Designing a minibinder for a DUF4390 domain-containing protein

How can a small protein cover a surface where prolines and other nonpolar residues lie beside polar side chains and exposed backbone? Burying the first kind is rewarding, but stripping water from the second has a cost. This site, on a DUF4390 domain-containing protein from a Xanthomonadales bacterium, poses that problem to a 70-residue minibinder. All structures and binding effects described here come from prediction, not measurement.

Target sequence: MRFYASLISLAVLVVAGCGRQDALDYGFVIRNVLISPAYQSLNIRLQQNLELSQQAREALEHGVTLSIRLEMELRNDNNMIVARRDVRHFYLRYLPLIERYQLSEEETGDLQSFSRLRHLLAVIDELNVQLSTGPLPTGSYELRTRIRLDESRLPTPMQLPAWFSRQWQHDSEWSVWPFEISA

Starting binder: SPADDLSEEERQALLAYVRAQPPSPDDPQGLAAKRFLLLMLAGSGDPPPESSAGTDEDVEAEFEEWRREQ

The predicted pose of the binder on its target:
């Protein structure tokens, strides 16, 4: 005997346009996340667009270190976190004496330098990370991801002013990436 | 509207807040941030030459000299 799923809720198609969102020439957006299950882990490829505001770029060029925070969270179909939350921290510096941008990752100690800020940001735009999960039962899962400029890691004089200016707000918000573990 | 979202009253309040912050010489990031904020909140778009100011007094002195030249 077949069950018909009765649509009890009224499905109103809301035109998902940008509301009253300004056409910003900066911000952080996660474009795509590719999830490949592996032995007791997930191989994750993040494809992002990271653009710093003019004020953030100028602060960087004046010697202010910027911090970018990437967060990943795995949930099962009961909305429970099923692996350790993964957080990555990237520091951006400009070295004016040699005119180079420097990227470091706190968790790995990796250090890279670039002649152009765009080249530095391109490294973060295309990340490959492995999330240790242990055994994952067959089922439905969601990877949740967020990348943002971490205002709490700005130098103390800047922390309060950064809260009042939109040019310091670079936050992708949480995005949700469903996938399946098959038998 | 202005280059950012700040009203003139907010800008002046933040400027006063920033000037009340005396980062120590052991905090080069705080000194760099204060120097940058003074220039940006005072309404100038022209950044001064790079500075290696090592104290809060140096940062304030550089800012006052820059203001007089504007």
């Amino acid at each position: 005997m077949r069950f018909y799923a009765s649509l009890i809720s009224l499905a109103v198609l809301v035109v998902a346009g940008c509301g009253r969102q300004d056409a910003l020439d900066y911000g952080f957006v996660i474009r795509n996340v590719l999830i490949s299950p592996a032995y007791q882990s997930l191989n994750i490829r993040l494809q992002q667009n990271l653009e710093l505001s003019q004020q953030a770029r100028e602060a960087l060029e004046h010697g202010v270190t910027l911090s970018i925070r990437l967060e990943m969270e795995l949930r099962n179909d009961n909305n429970m976190i099923v692996a350790r939350r993964d957080v990555r921290h990237f520091y951006l510096r400009y070295l004016p004496l040699i005119e180079r941008y420097q990227l470091s990752e706190e968790e790995t100690g990796d250090l890279q330098s670039f002649s152009r800020l765009r080249h530095l940001l391109a490294v973060i735009d295309e990340l490959n990370v492995q999330l240790s999960t242990g055994p994952l039962p067959t089922g439905s899962y969601e990877l949740r991801t967020r990348i943002r400029l971490d205002e709490s890691r700005l130098p103390t004089p800047m922390q309060l002013p950064a809260w009042f200016s939109r040019q310091w707000q670079h936050d992708s918000e949480w995005s949700v990436w469903p996938f399946e573990i098959s038998a | 509207s202005p280059a950012d979202d700040l009203s003139e009253e907010e800008r002046q309040a933040l400027l006063a807040y920033v000037r009340a912050q005396p980062p120590s010489p052991d905090d080069p990031q705080g000194l760099a941030a204060k120097r940058f904020l003074l220039l940006m909140l005072a309404g100038s778009g022209d950044p001064p030459p790079e500075s290696s100011a090592g104290t809060d007094e140096d940062v304030e002195a550089e800012f006052e000299e820059w203001r007089r030249e504007q």

Replacements are always in the binder. Each mutant is made from the best design so far, the current lead, and compared with it.

What happens with P to E at loop position 25 and L to V at position 37 in the second helix?

Result: Predicted binding is improved, and both replacements are kept. Position 25 has no steady target contact in either form. The shorter V37 still rests against target M158 and P161 but gives up P157. Elsewhere, binder Y17 gains a hydrogen bond to the backbone of target T156, while binder Q29 loses touch with target P155. A smaller side chain may let the helices settle differently, but neither replacement is tested alone.

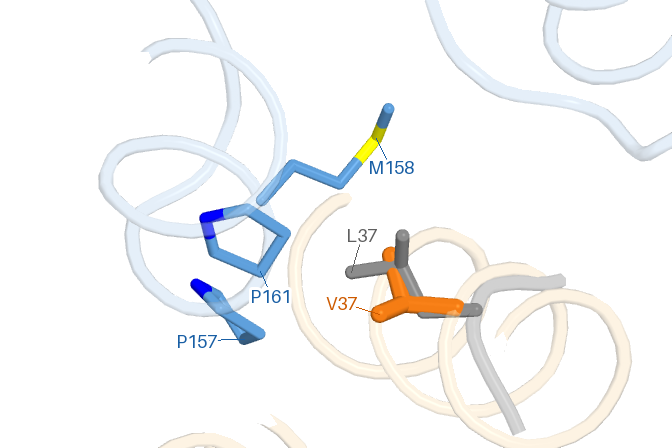
L to V at position 37 near target P157, M158 and P161, with the old side chain gray, the new one orange and target residues blue. In every panel, a dashed line is a polar contact in that particular model; the description keeps to bonds found in a majority of the models.

How does the binder fare with Y to W at position 17 in the first helix and F to Y at position 36 in the second?

Result: The mutant ranks far worse and is dropped. In the lead, binder Y17 hydrogen-bonds to the target T156 backbone and lies against L160 and P161, while binder F36 nestles among target Q55, E58, A59, H62 and M158. The mutant cannot be placed reliably on the target. Tryptophan lacks tyrosine's hydroxyl, and a new hydroxyl at 36 may crowd a snug site, so either could be responsible.

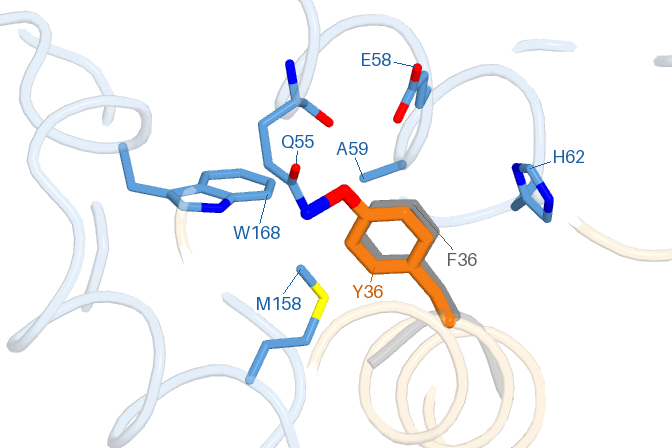
F to Y at position 36, with target Q55, E58, A59, H62, M158 and W168.

What does Q to E at position 29, in the second helix, do?

Result: It is strongly disfavored by the calculation, and the lead stands. Binder Q29 hydrogen-bonds to the backbone of target G63 and T65, and also to the T65 side chain. E29 keeps a bond to T65 and forms a salt bridge with target R93, but loses the backbone bonds and the contact with V64. Glutamine's amide can both donate and accept hydrogen bonds, whereas charged glutamate only accepts, and the salt bridge apparently cannot compensate.

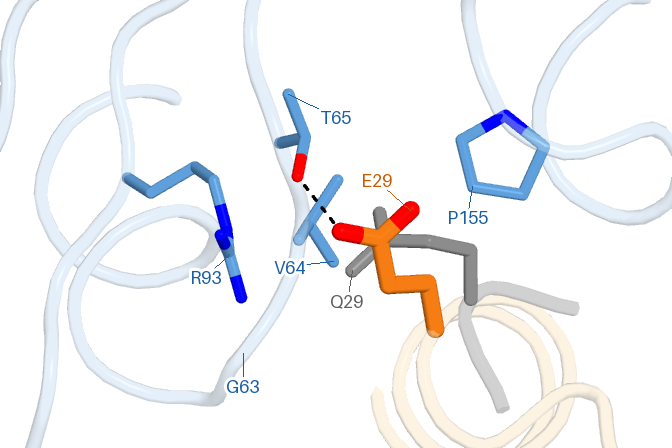
Q to E at position 29, with target G63, V64, T65, R93 and P155.

What follows from S to Y at position 1 and E to D at position 50, both in loops?

Result: The pair is predicted to impair binding severely and is discarded. Binder S1 only grazes target Q55 and Q167, and binder E50 leans on target P96. Neither new residue holds a steady contact, and the binder moves on the target. Such modest lost contacts do not readily explain so large a drop.

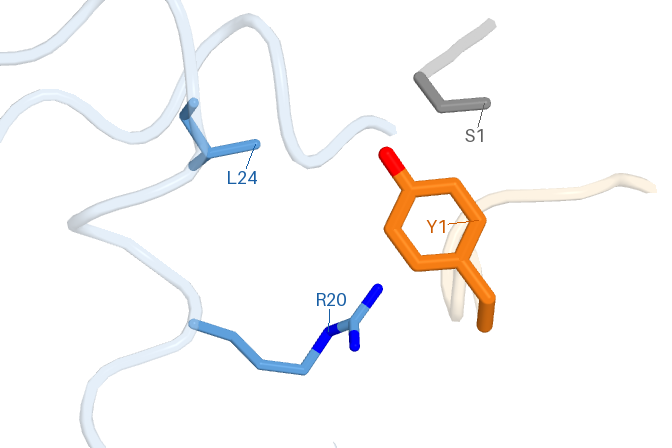
S to Y at position 1, with the old binder laid onto the new pose and target R20 and L24 drawn.

What about L to Y at position 6, in the loop before the first helix?

Result: This replacement is predicted to be helpful and joins the lead. Binder L6 merely brushes target F164. Y6 lies against target P161, F164 and S165 and hydrogen-bonds to Q55 and the P161 backbone. Nearby, binder P2 gains contact with target Q54 and E58, and binder D5 bonds to target S165. Tyrosine seems to suit this mixed surface, its ring covering nonpolar atoms while its hydroxyl reaches polar partners.

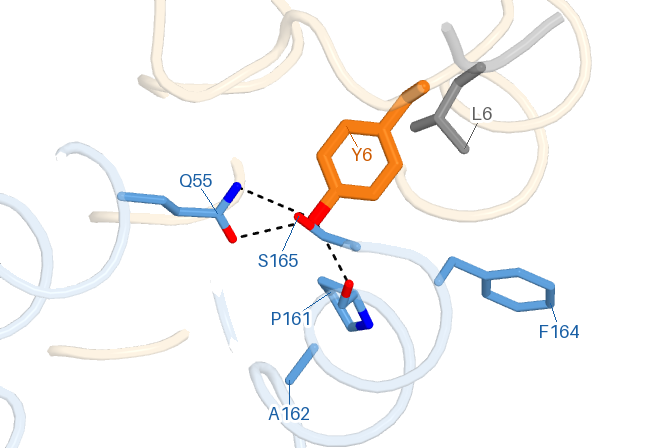
L to Y at position 6, with target Q55, P161, A162, F164 and S165.

Does P to R at position 2, in the same loop, make a difference?

Result: Predicted binding is essentially unchanged, so proline stays. Binder P2 sits against target Q54, Q55 and E58, with backbone hydrogen bonds to Q55 and Q167. R2 trades these for a salt bridge with E58, and the two arrangements appear to be worth about the same.

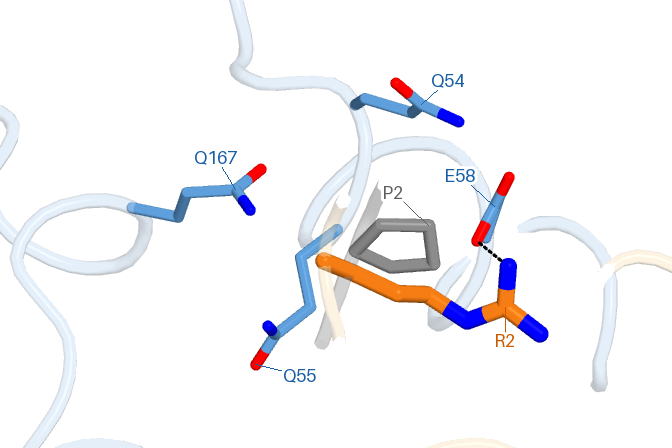
P to R at position 2, with target Q54, Q55, E58 and Q167.

How does Q to L at position 29 compare?

Result: The mutant ranks far worse and is set aside. The calculation finds no dependable placement for it. Leucine is similar in size to glutamine but has no polar group for target G63 and T65. Together with the glutamate mutant, this suggests that the loop needs the amide's particular hydrogen bonds.

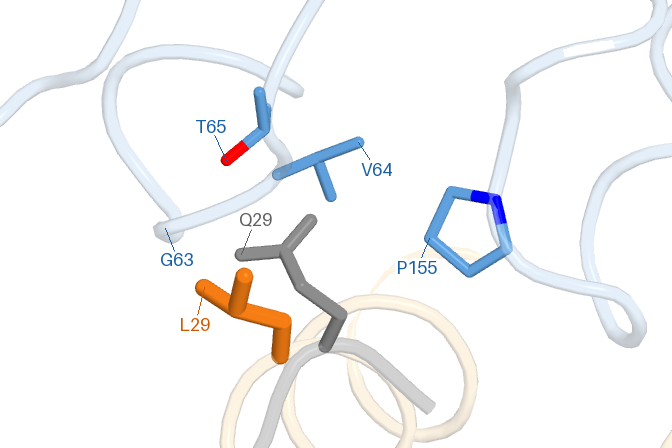
Q to L at position 29, with target G63, V64, T65 and P155.

What comes of L to K at position 14 in the first helix and K to R at position 34 in the second?

Result: Predicted binding is greatly reduced, and neither is kept. Binder L14 covers target L160, P161 and F164, whereas K14 makes no lasting contact. R34 touches target P157 just as K34 does. The binder is displaced, and its P2 loses target Q54 and Q55. A charge facing the nonpolar patch is the likelier cause, though the pair is not separated.

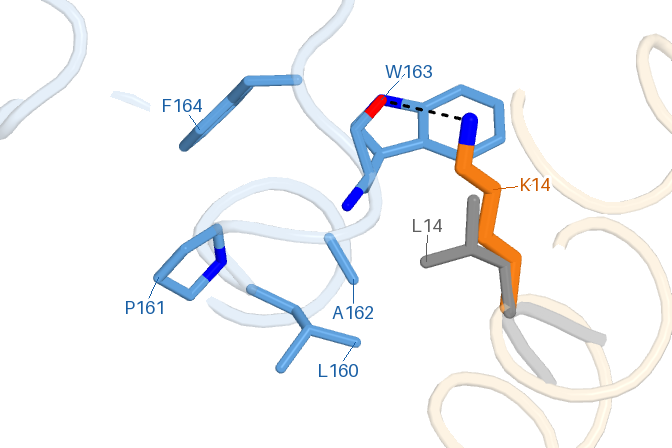
L to K at position 14, with target L160, P161, A162, W163 and F164.

What is the effect of G to A at position 30 and F to K at position 36, both in the second helix?

Result: The pair is predicted to be very harmful and is dropped. The binder adopts a different pose. Its A30 meets target W163, where G30 skims P155 and P157, and its K36 lies by target P157, away from the site F36 fills. Losing the aromatic ring plausibly removes an anchor, although position 30 may contribute.

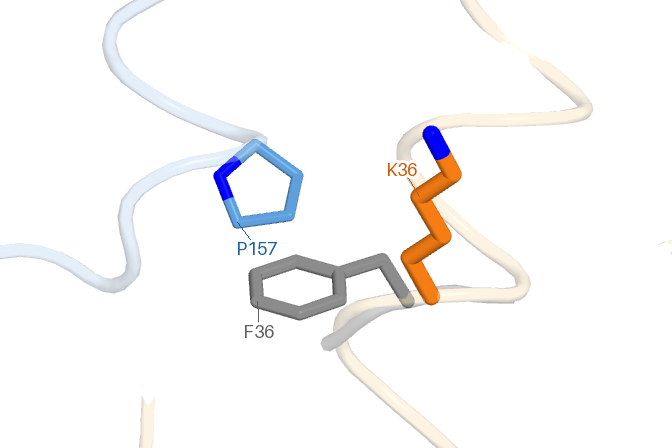
F to K at position 36, with the old binder laid onto the new pose and target P157 drawn.

What does Q to E at position 29 do now that the lead carries Y6?

Result: It again ranks far worse, and glutamine remains. Binder E29 keeps only a hydrogen bond to target T65, this time without the salt bridge. Farther away, binder P2 loses contact with target Q55 and E58, and binder Y6 loses its bond to target Q55. Disturbing this position seems to loosen distant parts of the interface too.

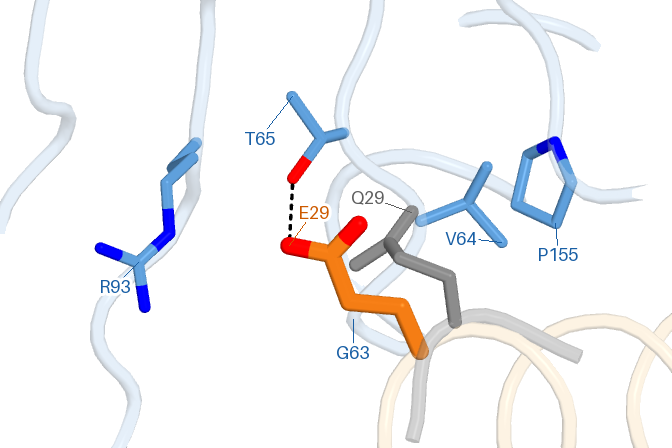
Q to E at position 29 in the Y6 lead, with target G63, V64, T65, R93 and P155.

How do G to L at position 30 and L to A at position 39, in the second helix, fare together?

Result: They are predicted to be harmless but no better, and are not kept. Binder L30 rests on target P157, while position 39 only grazes target H62 either way. Binder E10 gains contact with target F164, and binder Y17 and Q21 make new contacts with target T156, but binder V37 loses target M158. Position 30 appears to have room for a side chain, yet the added contacts bring no net gain.

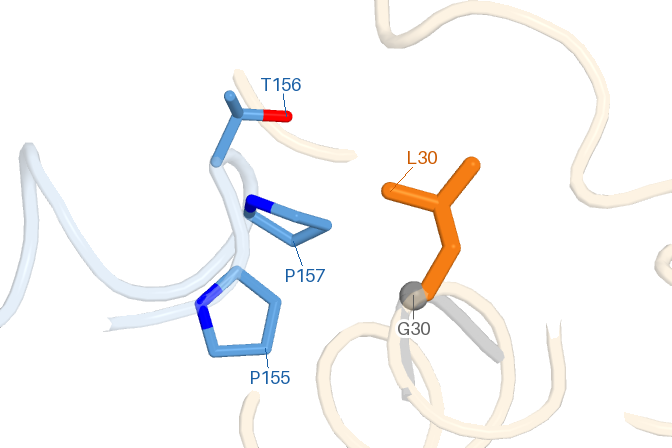
G to L at position 30, with target P155, T156 and P157.

Does P to A at loop position 47 matter?

Result: The mutant ranks about the same, so the lead is retained. The faint contact between binder P47 and target H62 disappears, the binder moves somewhat, and its E10 meets target F164. This proline seems to contribute little.

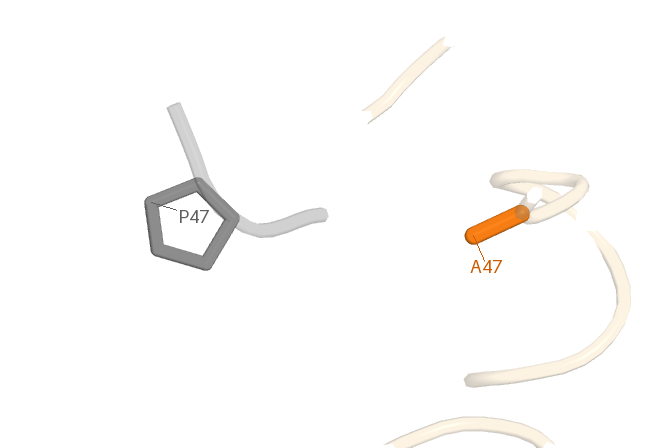
P to A at position 47, with the old binder laid onto the new pose and no target residue close enough to draw.

What happens with Y to W at loop position 6 and L to W at position 14 in the first helix?

Result: The calculation strongly disfavors the pair, which is discarded. Binder W6 loses tyrosine's hydrogen bonds and only brushes target S165. Binder W14 keeps target L160 but loses P161 and F164. The binder slips, and its P2 loses contacts as well. The larger rings may not fit around the same patch, but their separate effects are unknown.

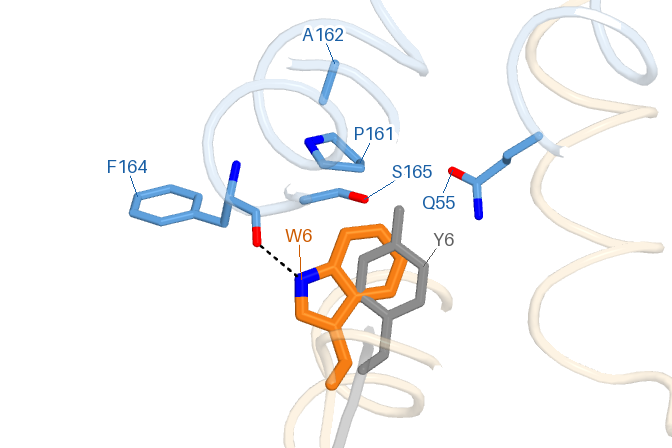
Y to W at position 6, with target Q55, P161, A162, F164 and S165.

What about P to R at loop position 22 and E to A at position 65 in the third helix?

Result: The mutant ranks better and becomes the current lead. Neither position touches the target steadily, before or after, so contacts do not explain the gain. Both replacements make the binder less negative, and they may alter its own folding, but these explanations are untested.

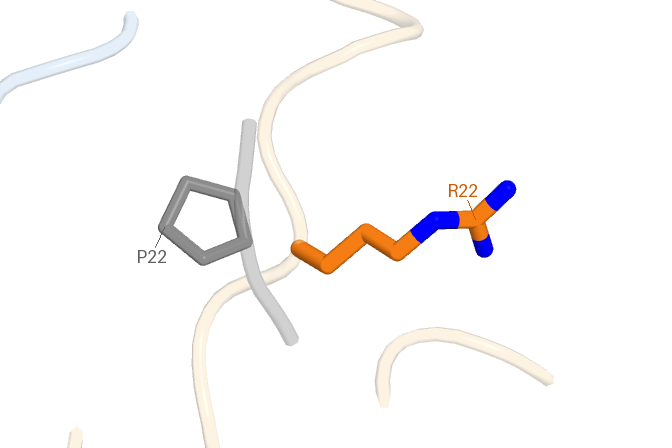
P to R at position 22, with no target residue close enough to draw.

What does D to S at loop position 26 do?

Result: Predicted binding is about unchanged, and aspartate stays. Neither residue holds a target contact, and binder P2 loses touch with target Q54 at no evident cost. Removing a negative charge is therefore not automatically favored.

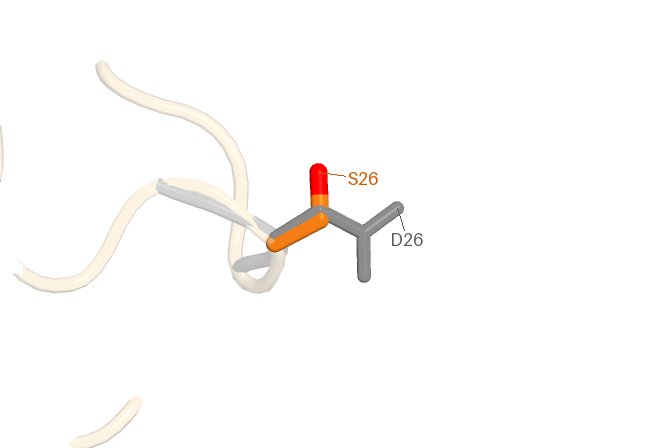
D to S at position 26, with the old binder laid onto the new pose and no target residue close enough to draw.

The best design overall carries L to Y at position 6, P to R at 22, P to E at 25, L to V at 37 and E to A at 65. It ranks far better than the start, and its interface is predicted with confidence.

Final binder: SPADDYSEEERQALLAYVRAQRPSEDDPQGLAAKRFVLLMLAGSGDPPPESSAGTDEDVEAEFEAWRREQ

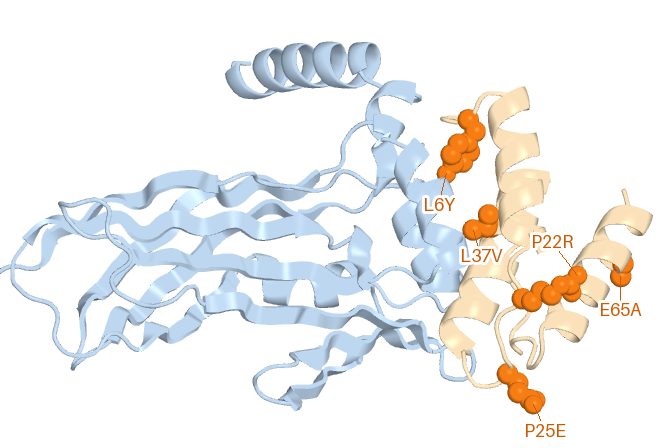
The final complex, with the target pale blue, the binder pale orange and side chains that differ from the start shown as orange spheres.

What does this target want from a binder? The predictions favor nonpolar cover for target P157, M158, L160, P161 and F164, supplied by binder L14, Y17, A33 and V37, with binder F36 set between target M158 and the helix bearing Q55 to H62. They also favor well-placed hydrogen bonds from binder Q29 to the target G63 to T65 loop, from binder Y17 to the target T156 backbone, and from binder Y6 to target Q55 and the P161 backbone. Binder P2 and D5 extend the interface, D5 through a salt bridge with target R166.

The clearest evidence supports tyrosine at binder position 6 and glutamine at 29, where both glutamate and leucine are disfavored. Paired replacements suggest avoiding lysine at 14 or 36, tryptophan at 6, 14 or 17, and tyrosine at 36. Positions 2, 26, 30, 39 and 47 tolerate the replacements kept in otherwise intact interfaces, and a new salt bridge or extra contact does not by itself improve predicted binding.